Biochemist: How does the starting design, a 66-residue minibinder, sit on its target, a winged helix DNA-binding domain-containing protein from Micromonosporaceae?

Target: MEAVLNRPTSARRRIYQALVEQPGRQWTVGTLTEALKIHASVKETTVRDAVNLLLSLRLVDLVPHQRAMTISLTASGERALIVALRPARTQKGA

Starting design: EITWWRFQFEREEGDRLLNFYFFISSRGNVDVYSPDAGINEKFTVKKRLTEAQARAVAEDFLRRHQ

Structural biologist: All structures and binding effects here are computed, not measured. The binder lays its strands against the target's helical stretch from R48 to S56, while its N-terminal end follows the target's loop from H65 to M69. Each candidate is compared with the template, the best design so far.

Biochemist: What does R6L do in the binder's first strand?

Structural biologist: R6 hydrogen-bonds to the backbone of target S56 and lies against target R58, despite their like charges. Leucine is predicted to be very damaging, leaving no reliable pose, perhaps because its side chain cannot donate that bond.

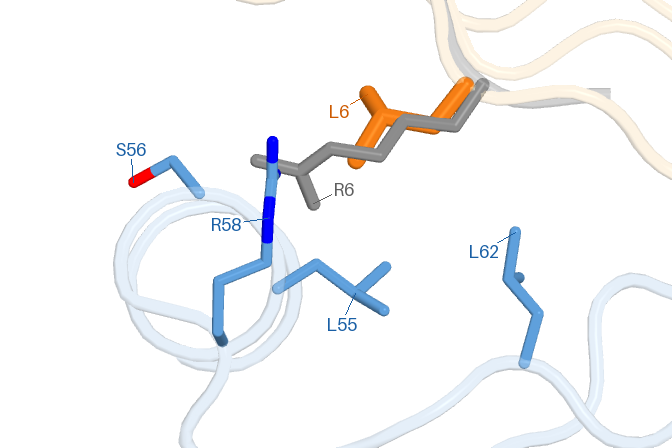
R6L is shown with the old side chain gray, the new one orange, and target L55, S56, R58 and L62 blue. Only one of the repeated predictions is pictured each time, with dashes for its possible hydrogen bonds; a bond that most other predictions lack is treated as absent in the text.

Biochemist: And W4Y/R6N?

Structural biologist: Alongside R6, this changes W4, which covers target A68 and M69 and bonds to the Q66 backbone. Computed binding goes down sharply, and no convincing placement emerges. Both replacements are smaller and may fall short of their partners, but their effects cannot be separated.

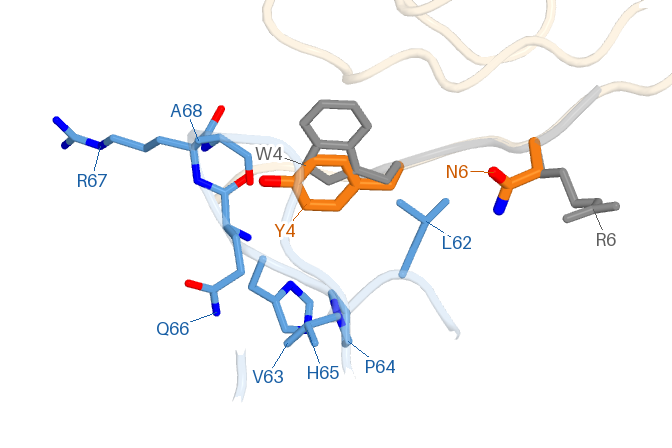
W4Y/R6N is overlaid on the template's pose beside target L62 through A68.

Biochemist: What about R27W/Y33E?

Structural biologist: Binder loop residue R27 is near target R67, and Y33, on the third strand, rests on target N52, L53 and S56. The pair is strongly disfavored by the calculation, with no dependable pose. Replacing an aromatic cover on the helix with a charge could be responsible, though tryptophan may contribute.

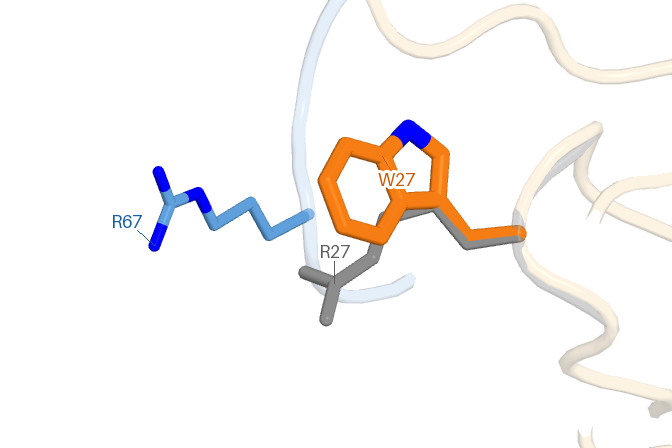
R27W is overlaid on the template's pose near target R67.

Biochemist: How does N29R fare on the third strand?

Structural biologist: N29 hydrogen-bonds to the backbone of target R67. The edit is predicted to be tolerated, without a clear gain, so it is not kept. Arginine adds packing against R67 and preserves the bond, which may explain the tolerance.

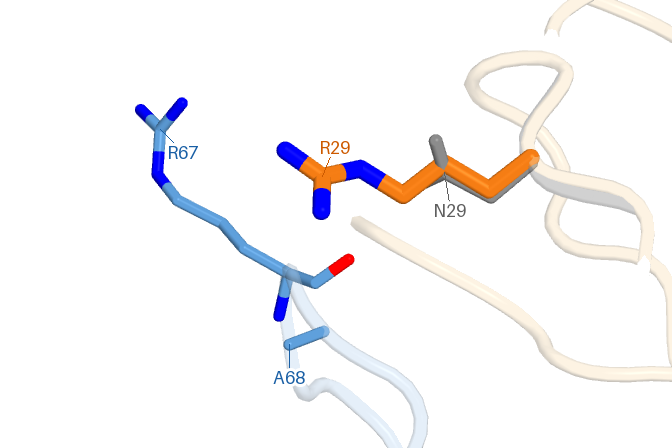
N29R appears with target R67 and A68.

Biochemist: What happens with E1H/W4F?

Structural biologist: E1 touches and hydrogen-bonds to target H65, while W4 bonds to the target's Q66 backbone. This is expected to hurt badly, and the placement becomes uncertain. Phenylalanine lacks tryptophan's ring NH donor, a plausible cause, although neither edit is isolated.

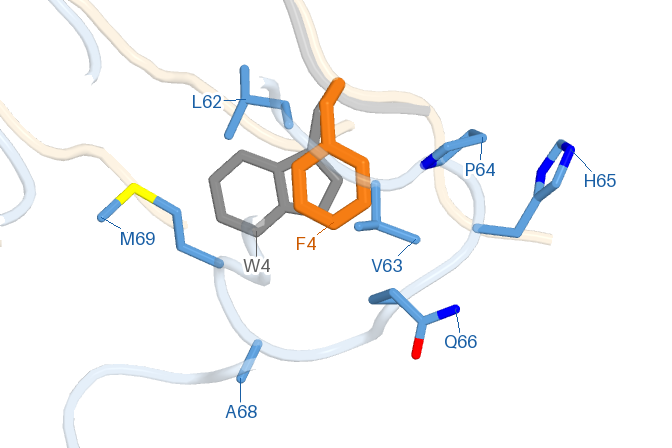
W4F is overlaid on the template's pose among target residues including Q66, A68 and M69.

Biochemist: And E41Q, on the fourth strand?

Structural biologist: E41 only grazes target R48. Computed binding is essentially unchanged, and the template stays. Glutamine is just as peripheral, so the charge here probably matters little.

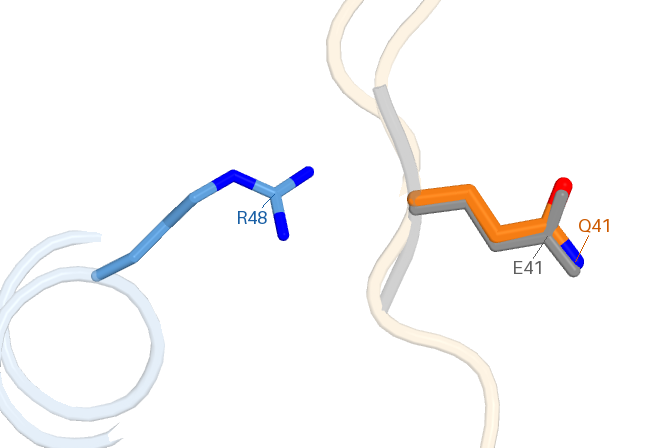
E41Q is shown beside target R48.

Biochemist: What about its neighbor, with K42Y?

Structural biologist: K42 also has little contact with target R48. Tyrosine is predicted to be very harmful. It leans on R48, but the pose shifts and binder N40 loses its hydrogen bonds to that arginine. The bulky ring may gain its contact at the expense of the overall fit.

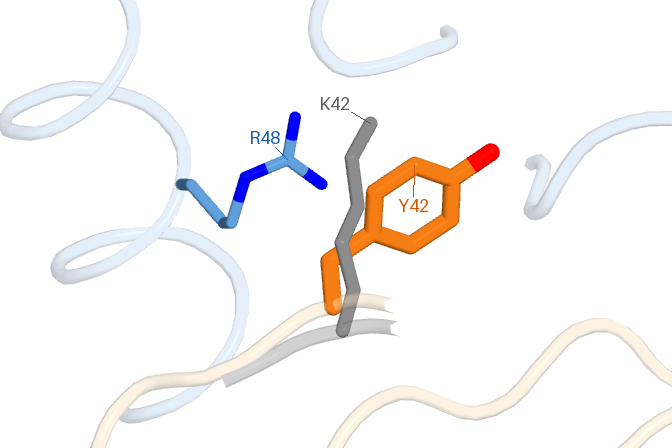
K42Y is shown beside target R48.

Biochemist: What does E1Q/D31N do?

Structural biologist: E1 bonds to target H65. On the third strand, D31 forms a salt bridge with target R48, bonds to N52 and touches M69. Computed binding goes up, and this becomes the template. Q1 scarcely reaches H65, and N31 keeps only the M69 packing. Binder N40 loses its backbone bond to target R48, binder K42 approaches that like charge, and binder R6 switches its bond from the backbone of target S56 to that of L55. These contacts do not explain the gain.

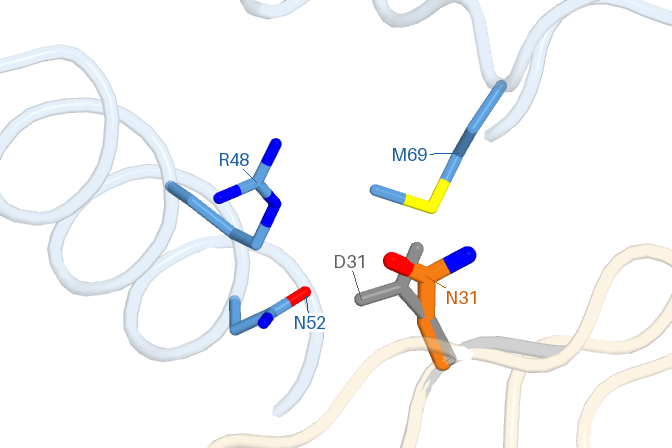
D31N appears with target R48, N52 and M69.

Biochemist: How about R6E/F23M?

Structural biologist: R6 now bonds to the target's L55 backbone, and F23, on the second strand, sits against target L55 and M69. The calculation strongly disfavors the pair and finds no trustworthy pose. Glutamate might complement target R58 but cannot donate a hydrogen bond, and methionine lacks the flat ring. Either loss could matter.

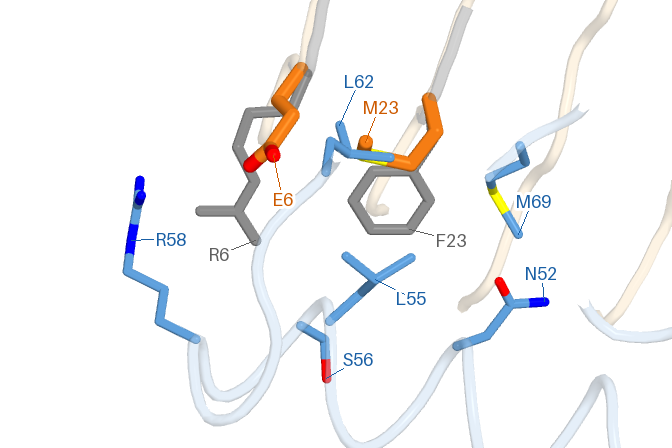
R6E/F23M is overlaid on the template's pose near target L55, S56, R58 and M69.

Biochemist: And I2V/Y21A?

Structural biologist: I2 lies along target H65, Q66 and R67, with its backbone bonded to H65. Y21, on the second strand, touches target S56. The candidate is predicted to be severely damaging, with no settled placement. Shrinking both side chains probably removes useful packing.

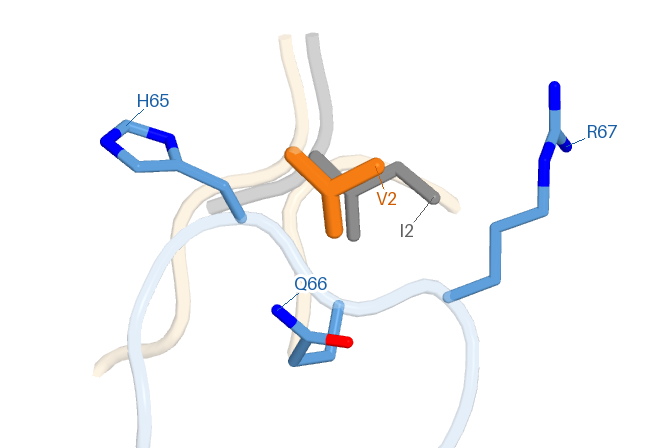
I2V appears with target H65, Q66 and R67.

Biochemist: What about I2F/Y21F at the same positions?

Structural biologist: The old residues again meet the target's H65 loop and S56. This pair is predicted to be harmless, though it is not adopted. F2 keeps the loop packing and backbone pairing, and F21 still meets S56, suggesting that the tyrosine hydroxyl is dispensable.

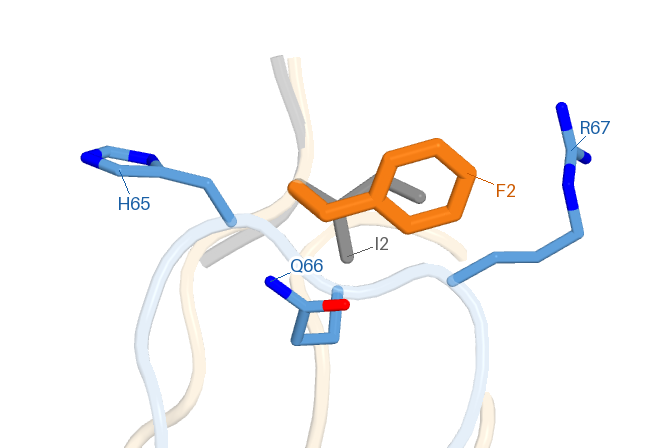
I2F appears with target H65, Q66 and R67.

Biochemist: What comes of R6Y/R27P?

Structural biologist: R6 contacts target L55 and R58, whereas R27 has no persistent partner in this template. Computed binding drops steeply, and the pose is unresolved. Tyrosine may not reproduce arginine's bonding geometry, and proline may distort the binder's loop.

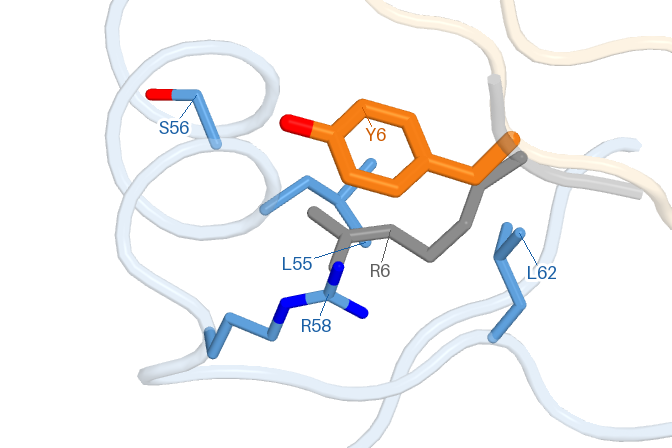
R6Y is shown with target L55, S56, R58 and L62.

Biochemist: And I2E/F23N?

Structural biologist: I2 lines the target's H65 loop, and F23 covers target L55 and M69. The edits are expected to hurt greatly, and no credible pose results. Polar side chains are probably poor substitutes for this hydrophobic packing.

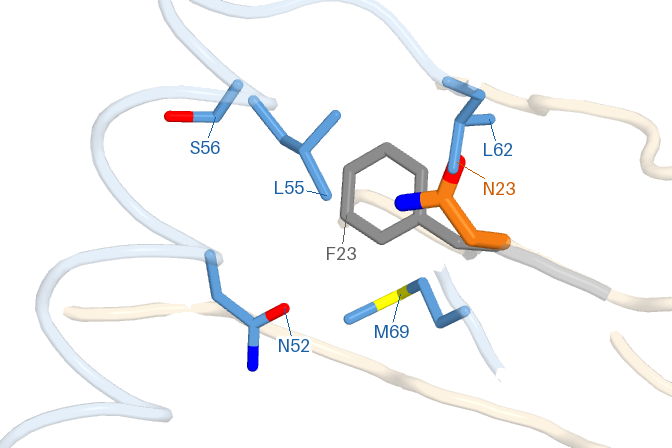
F23N is overlaid on the template's pose near target N52, L55 and M69.

Biochemist: How does I2P/N40E fare?

Structural biologist: I2 bonds through its backbone to target H65, and N40, on the fourth strand, bonds to target D49 and N52. Computed binding goes far down. P2 retains backbone pairing with H65 but loses its other bonding and its packing there. E40 gains a salt bridge to target R48 and still bonds to the helix, yet brings negative charge beside D49. Binder R6 also switches back to target S56. A looser grip on the loop or charge repulsion could outweigh the new bridge.

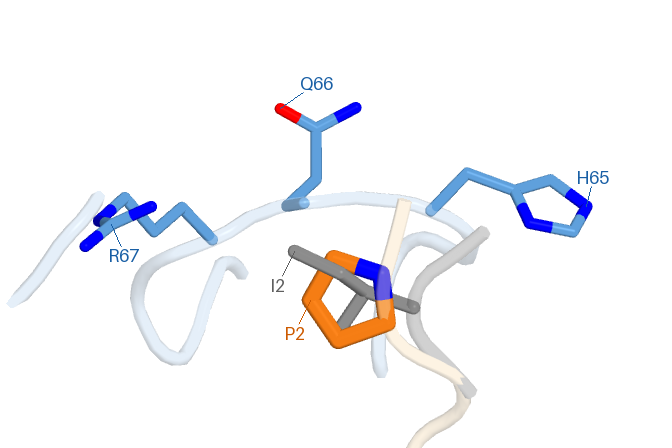
I2P appears with target H65, Q66 and R67.

Biochemist: What does N29R do on the present template?

Structural biologist: N29 still bonds to the backbone of target R67. This time arginine is predicted to be advantageous and is carried forward. It preserves that bond, while binder R6 now reaches the backbones of both target L55 and S56. The same edit is neutral without E1Q/D31N, so its value seems to depend on context, with no clear local explanation.

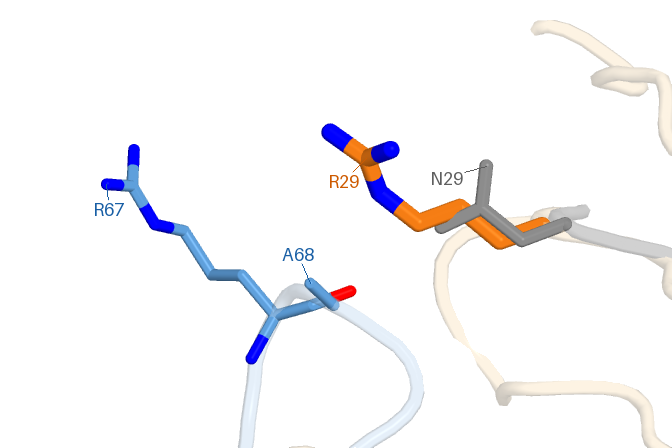
N29R is shown beside target R67 and A68.

Biochemist: And R29Q?

Structural biologist: R29 holds the target's R67 backbone. Glutamine is predicted to be tolerated, with little change, and the template keeps arginine. Q29 makes the same bond, suggesting that several hydrogen-bond donors can serve here.

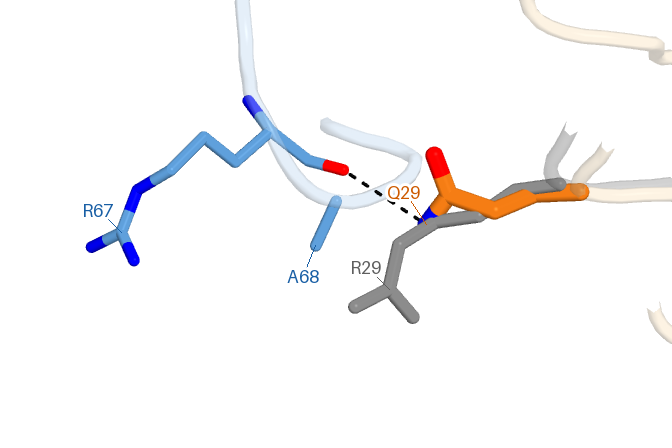
R29Q is shown beside target R67 and A68.

Biochemist: What about R6K?

Structural biologist: R6 bonds to the backbones of target L55 and S56 and rests against R58. Lysine is predicted to be harmful. It loses the bonds and packing but remains near R58's like charge. This lone edit suggests that arginine's broad guanidinium group supplies something positive charge alone cannot.

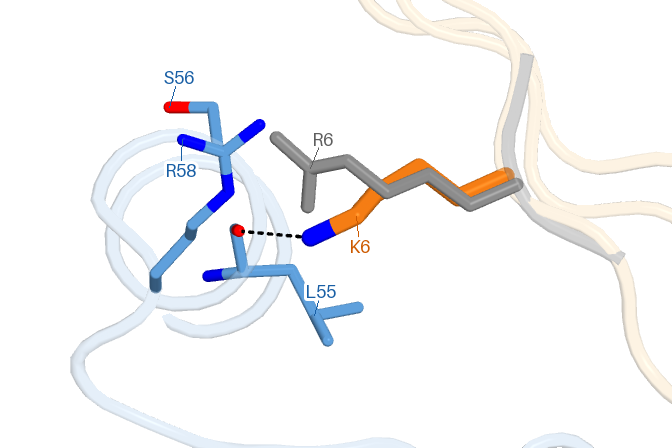
R6K appears with target L55, S56 and R58.

Biochemist: What does Q8H/R27L do?

Structural biologist: Neither Q8, on the first strand, nor R27 has a lasting target contact. The pair is favored by the calculation and is kept. H8 finds no steady partner, L27 settles against target R67, and binder R6 gives up its bond to target S56. Leucine may suit the aliphatic stem of R67 without repelling its charge, but neither edit can be credited alone.

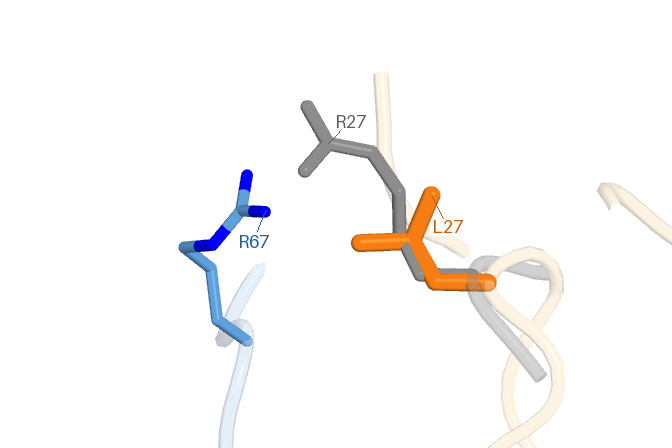
R27L is shown beside target R67.

Biochemist: Which design is best overall?

Structural biologist: It carries E1Q/Q8H/R27L/N29R/D31N, has a confidently modelled interface, and is predicted to bind far better than the start: QITWWRFHFEREEGDRLLNFYFFISSLGRVNVYSPDAGINEKFTVKKRLTEAQARAVAEDFLRRHQ

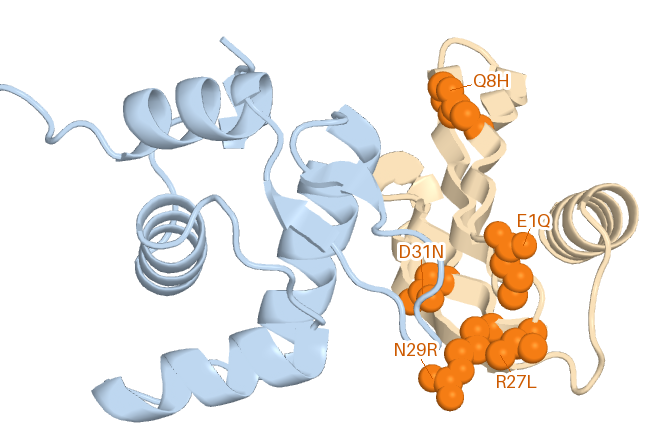
The final complex shows the target pale blue, the binder pale orange, and side chains that differ from the start as orange spheres.

Biochemist: So what does this target want from a binder?

Structural biologist: The predictions favor arginine at binder position 6, bonding to the target backbone around L55. Every candidate replacing it is disfavored. They also favor W4 and a sizable hydrophobe at position 2 along the target's H65 to M69 loop, F23 over target L55 and M69, and aromatics at 21 and 33 against the helix, although that evidence comes from paired edits.

Around this core, the favored binder has leucine at 27, a hydrogen-bond donor such as arginine or glutamine at 29, and neutral asparagines at 31 and 40. The predictions argue against shrinking the core side chains or making them polar, placing tyrosine at 42, and possibly putting an acid beside target D49. A salt bridge to target R48 is no guarantee of better computed binding.